# A nanobody's interface with a luciferase domain-containing protein

The starting design is a 112-residue nanobody that rests all three of its binding loops (CDRs), and part of its framework, against a luciferase domain-containing protein from unclassified Candidatus Rokubacteria. All structures and binding outcomes here come from a computer model, not from experiment.

Target sequence: MAARLNEALGGWSGVRITPMFGRWGYFVGETLFACFPLKEKERDLWIRLSTDDQARALRGGRIRPHRRFARRGWVELDVEAPEDVSRALAWLRRAHALASRTARIDEHKEA

Starting nanobody: EVQLVESGGGLVQAGGSLRLSCVASGITISDHYLAWYRQPPGNERDWVATIHLSSTQYADSVKGRFTVSRDNAKNTLYLQMNSLEPEDTATYYCWDYMYPIWGQGTLVTVSS

In silico complex, binder last:
């Protein structure tokens, strides 16, 4: 499943994909918007969403609050089959848009 | 309110050592994904090192010279920098990936 996610996200504007302690990290600039396990047994995709998107995602019943960082917009969902990748892409698009806005803000602070 | 505050920067001669600190307030950082980044004058921000729990990763340019660590009792992230080179001159930032939040930075100048 990781290979499918990497292939799908690799073409997205400004996305950098880097290993991070047993997970693929998905970044725009230095802003992490998702991560997915490298290990076969772990299938929990972490996605950072806005407050509104998080509330909507959580109502569907397939997505759960992140075990530690839910208050910062993070959610978890299991990606076990190609269909799960397709379902995750809609939320990943939202996370990518949020991260792109955050990265733009960080660039202005650096300037 | 949550803050990351770096300190320990300054002027040091090539071959010298320096320890940077990043004190966190408003959050407990013991299990967070934390990093040091640096921005050389006139250049983009570059990754230096990352720590999560007991695991660390380093940029190739600093391996063997820099050590990232965390003191959970002081809620503080450290960067020990040894064998400093003029190319290490930069503003050093701490970063919490999951929050997310940057520190304000501390300037390190390495003179030849």

Numbering runs sequentially along each chain rather than following an antibody scheme, and residues are the binder's unless marked as the target's.

In CDR1, D31 forms a salt bridge with target R68, H32 meets target F69, and Y33 lies against target M20, F21 and W46. CDR2 gathers T50, H52, S55 and Q57 around target F21.

In CDR3, Y97 covers target M20, F27 and L32, while M98 nestles among target W46, F69 and W74. Y99 leans on target R72 and hydrogen-bonds to it through the backbone, and P100 touches target R48. Y37, W95 and W102 meet target E30, and framework R45 pairs with target E110.

## CDR1 and CDR2 around target F21

With Q57W in place, the target is predicted to be engaged far worse than by the starting sequence, our initial working design. Glutamine rests against target F21, whereas the tryptophan variant cannot be placed reliably. The double ring may be too bulky here.

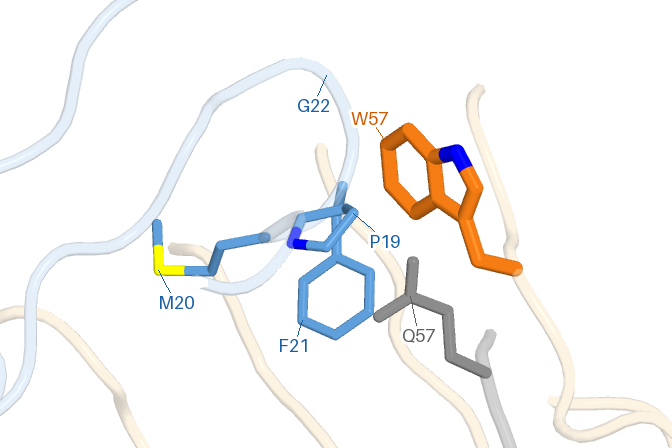
Q57W near target M20 and F21, with the old side chain gray, the new one orange and target residues blue. Each close-up shows one of several predicted models, with close polar atoms joined by dashes; the discussion ignores those that don't recur across predictions.

The binder bearing Y33E and S55I is expected to stick far worse than the working design. Both original residues touch target F21, and no dependable binding arrangement emerges without them. Charge in Y33's nonpolar surroundings is a plausible cause, though S55I may contribute.

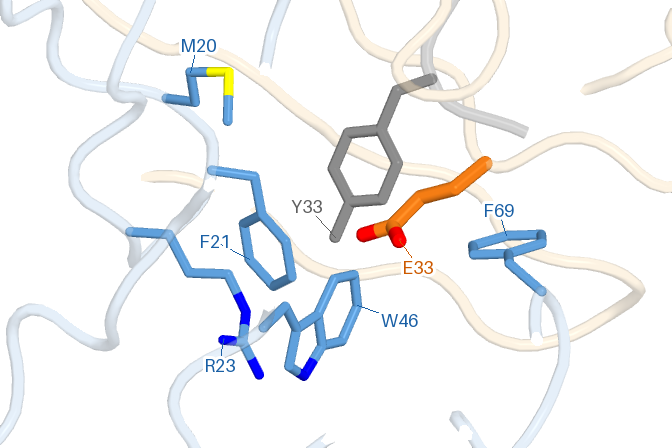
Y33E among target M20, F21, R23, W46 and F69.

In terms of predicted binding, Q57E is a step backward from the working design. Glutamate keeps glutamine's contact with target F21. Since their shapes are similar, the cost may come from holding a negative charge beside an aromatic ring.

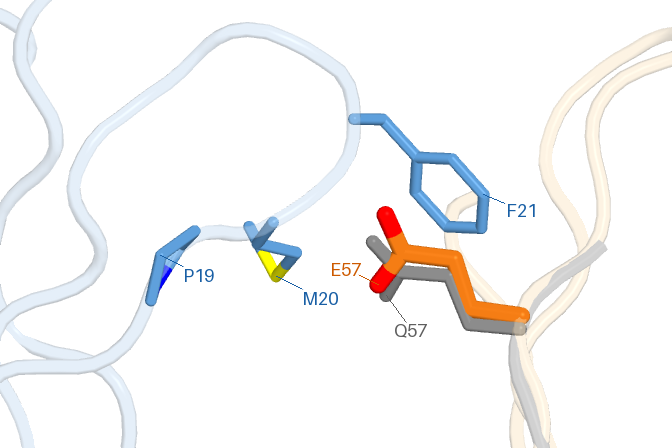
Q57E beside target P19, M20 and F21.

In the design combining Y33F, I51V and Y99I, the modelled interaction is roughly preserved. F33 reaches the same target residues as tyrosine, suggesting that the hydroxyl is dispensable. Position 51 still only grazes target F21, and I99 stays against target R72 without the backbone hydrogen bond. These swaps are not kept.

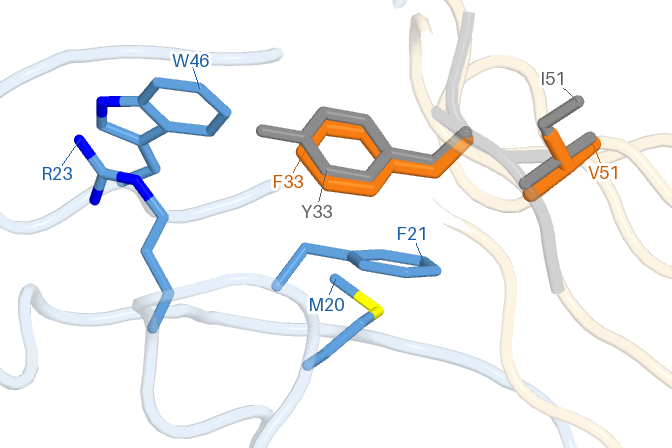
Y33F and I51V with target M20, F21, R23 and W46.

Next come Y33P and Y99G, giving a far looser predicted binder than the working design. The rings that met target M20, F21, W46 and R72 are gone, and the model finds no convincing fit. Proline restricts a backbone and glycine frees it, so loop shape could also suffer.

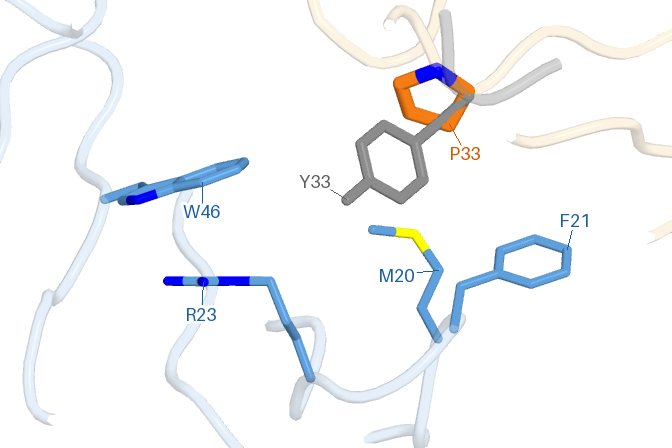
Y33P facing target M20, F21 and W46.

## CDR3 and the target's arginines

With H52M, Y97V and Y99Q in place, computed engagement is far worse than for the working design. Aromatic side chains disappear from beside target F21, F27 and R72, and the binder's placement becomes uncertain. Valine may be too short to replace Y97, but no swap is isolated.

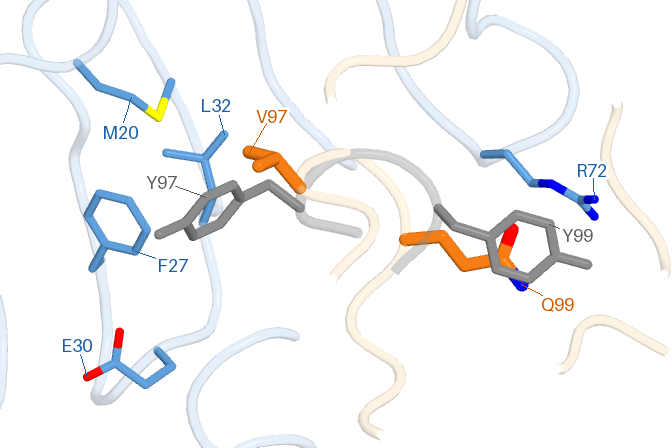
Y97V and Y99Q with target M20, F27, L32 and R72.

The binder bearing D31R, Y99E and P100I is predicted to stick far worse than the working design. It has no trustworthy pose, so the former contacts with target R68, R72 and R48 cannot be followed. D31R replaces the salt-bridge partner of target R68 with a like charge, a likely liability.

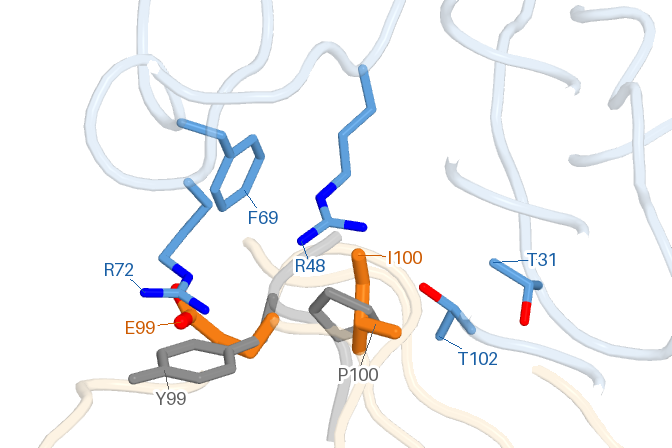
P100I and Y99E laid onto the earlier design's pose, near target R48, F69 and R72.

For modelled binding, Y99R alone is a large step backward from the working design. Tyrosine lies along target R72, while the arginine variant finds no clear seat. Repulsion from this arginine-rich loop is a reasonable inference.

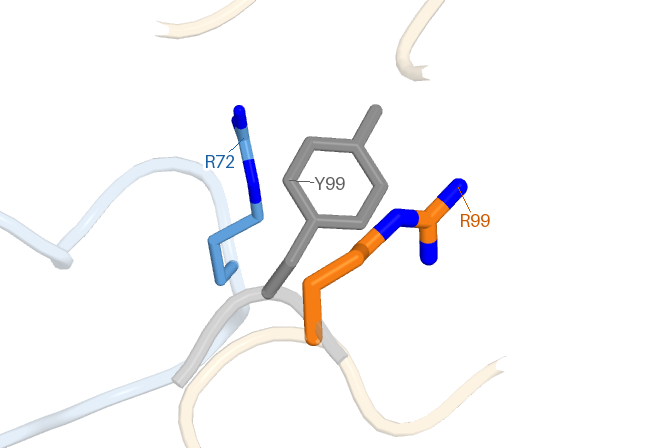
Y99R beside target R72.

In the T50L, T56K and Y99W design, the predicted interaction is greatly weakened. Beforehand, T50 contacts target F21, T56 skims it and Y99 meets target R72; afterward, the complex is too uncertain to read. All three side chains grow, so crowding is possible, but blame cannot be assigned.

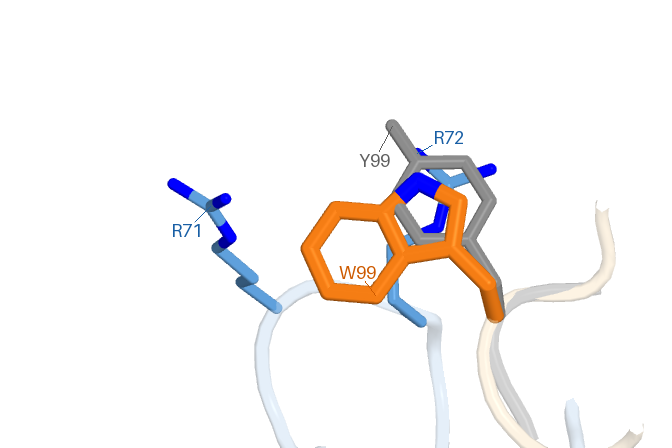
Y99W near target R71 and R72.

Pairing Y99A with P100F yields a looser computed binder than the working design. A99 keeps the backbone hydrogen bond to target R72 but loses the packing. F100 retains target R48 and adds target T31 and T102, while R45 loses its salt bridge to target E110. The added contacts apparently do not repay the losses.

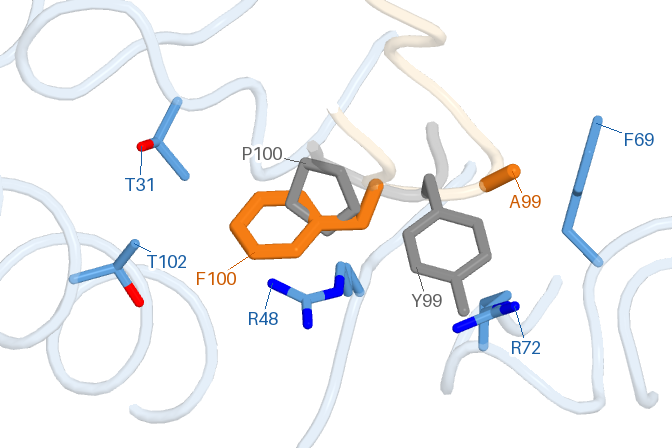
P100F and Y99A with target T31, R48, R72 and T102.

## CDR1 and the CDR2 edge

With S30E in place, the target is predicted to be engaged better than by the working design, and the swap is carried forward. Neither serine nor glutamate makes a lasting contact here, so contacts do not explain the gain. Longer-range attraction to the target's arginines is one possibility.

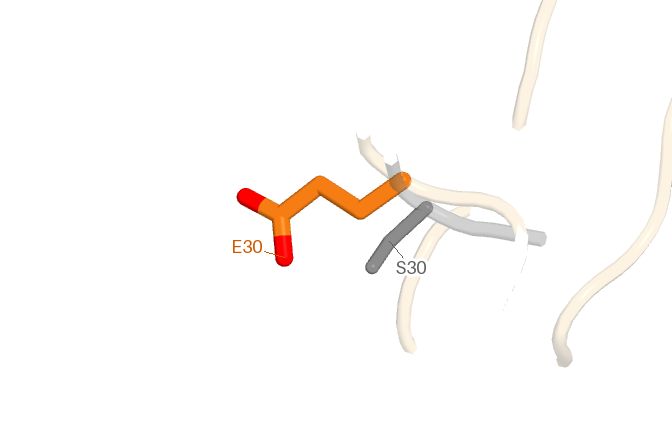
S30E on the binder, with no target residue close enough to draw.

The binder bearing Y33L is expected to stick worse than the new working design. Leucine touches target M20 and F21, as tyrosine does in that design. A flat aromatic ring probably fits this surface better than a branched side chain, consistent with the earlier tolerance of phenylalanine.

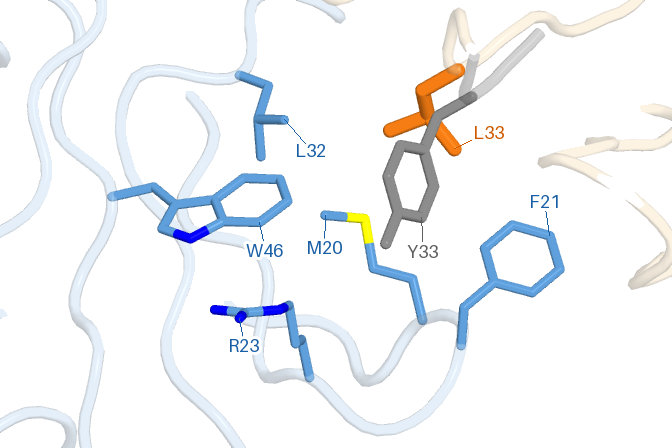
Y33L among target M20, F21, L32 and W46.

In terms of predicted binding, T50G with T56A improves on the working design, and both swaps are kept. Position 50 now only brushes target F21, as position 56 does before and after. W95 also loses its packing and hydrogen bond with target E30, and Y97 leaves target L32. These losses do not explain the improvement, although smaller side chains might let CDR2 settle more comfortably.

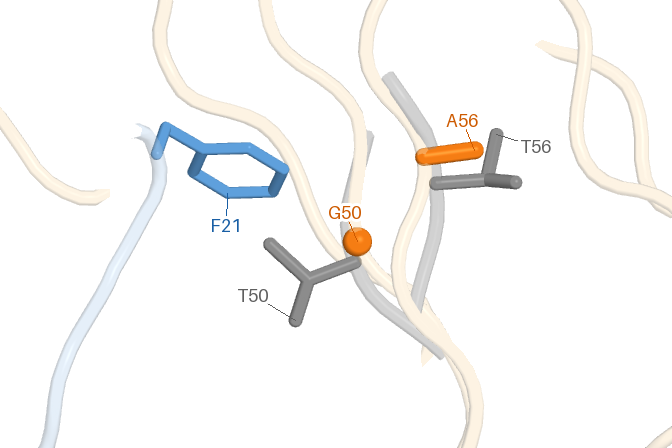
T50G and T56A beside target F21.

## CDR3 from target R71 to F27

In the S55N, Y99W and P100G design, the modelled interaction is strengthened, making this the working design. W99 preserves tyrosine's packing and backbone hydrogen bond with target R72 and also reaches target R71. N55 eases away from target F21, and G100 gives up target R48. Elsewhere, the G26 backbone gains a hydrogen bond to target R71, and W95 again touches target E30.

Tryptophan's broad ring suits arginine's flat, charged group, though the credit belongs to the swaps together. Y99W fared poorly alongside T50L and T56K, so its surroundings appear to matter.

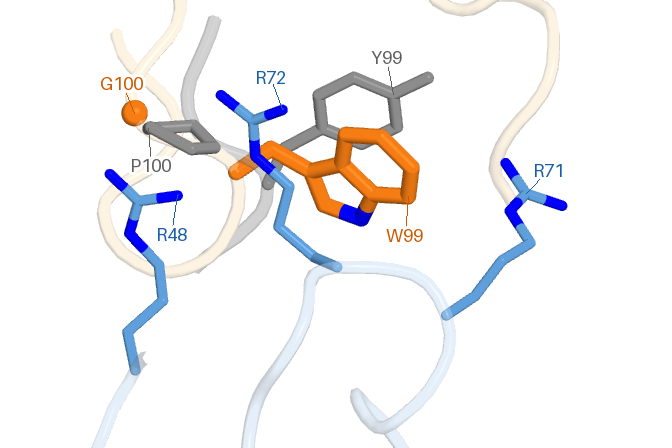
Y99W and P100G with target R48, R71 and R72.

Combining H52Y and W99L gives a looser predicted binder than the working design. Y52 meets target F21 as histidine does. L99 holds target R72 and adds a backbone hydrogen bond to target R48, while D31 adds one to target R68. However, both position 99 and G26 lose target R71, which may outweigh those gains.

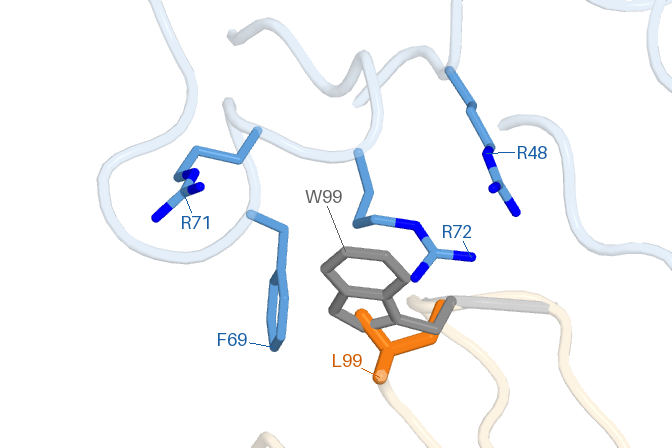
W99L near target R48, R71 and R72.

With G26V and Y97R in place, computed engagement is far worse than for the working design, and no reliable complex emerges. Valine could disturb the G26 backbone that bonds to target R71. Arginine brings charge to where Y97 meets nonpolar target M20 and F27, so either swap could be responsible.

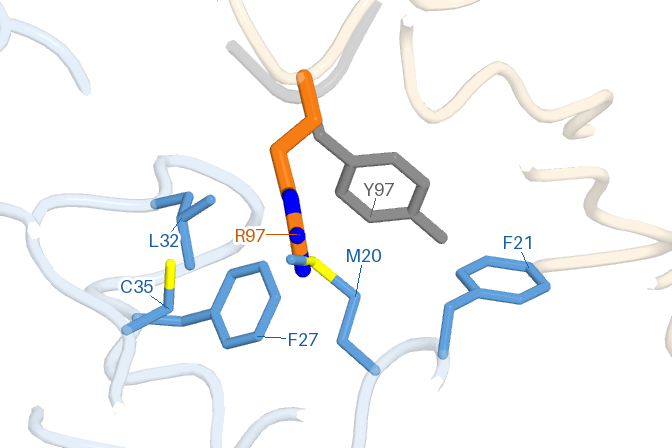
Y97R laid onto the earlier design's pose, near target M20, F21, F27 and L32.

The binder bearing Y97W and I101F is predicted to stick far worse than the working design. W97 keeps target M20 and F27 and adds target F21, and W95 regains its hydrogen bond to the target E30 backbone. F101 loses only isoleucine's glancing touch on target R72. The contacts do not account for so large a drop, though the bigger side chains might strain CDR3.

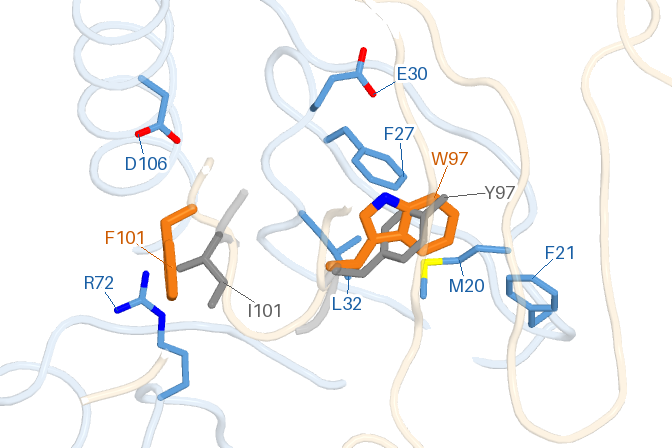
Y97W and I101F with target M20, F21, F27, E30 and R72.

## The whole interface

The best design overall carries S30E, T50G, S55N, T56A, Y99W and P100G. Its interface is modelled with confidence, and it is predicted to bind far better than the start.

Final nanobody: EVQLVESGGGLVQAGGSLRLSCVASGITIEDHYLAWYRQPPGNERDWVAGIHLSNAQYADSVKGRFTVSRDNAKNTLYLQMNSLEPEDTATYYCWDYMWGIWGQGTLVTVSS

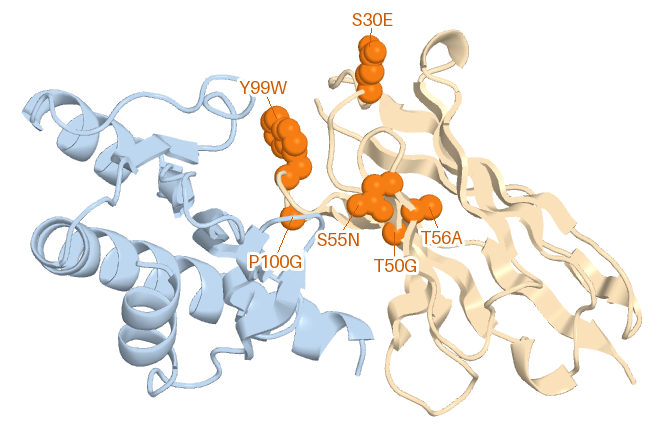
The final complex, with the target pale blue, the binder pale orange and side chains that differ from the start as orange spheres.

The predictions favor an aromatic ring at binder position 33 against target M20, F21 and W46, tyrosine at 97 against target M20 and F27, and glutamine at 57 beside target F21. They favor glutamate at 30 and, as combinations, small residues at 50 and 56, and N55 and G100 together with a W99 that spans target R71 and R72. D31, H32, Y37, R45, H52, M98 and W102 also support the modelled interface, though none is swapped alone.

The predictions argue against tryptophan or glutamate at 57, leucine at 33 and arginine at 99. Less directly, combined swaps warn against glutamate or proline at 33, replacing Y97, reversing the charge of D31, and enlarging positions 50 and 56. Throughout, they appear to reward matching shape and charge more than simply adding contacts.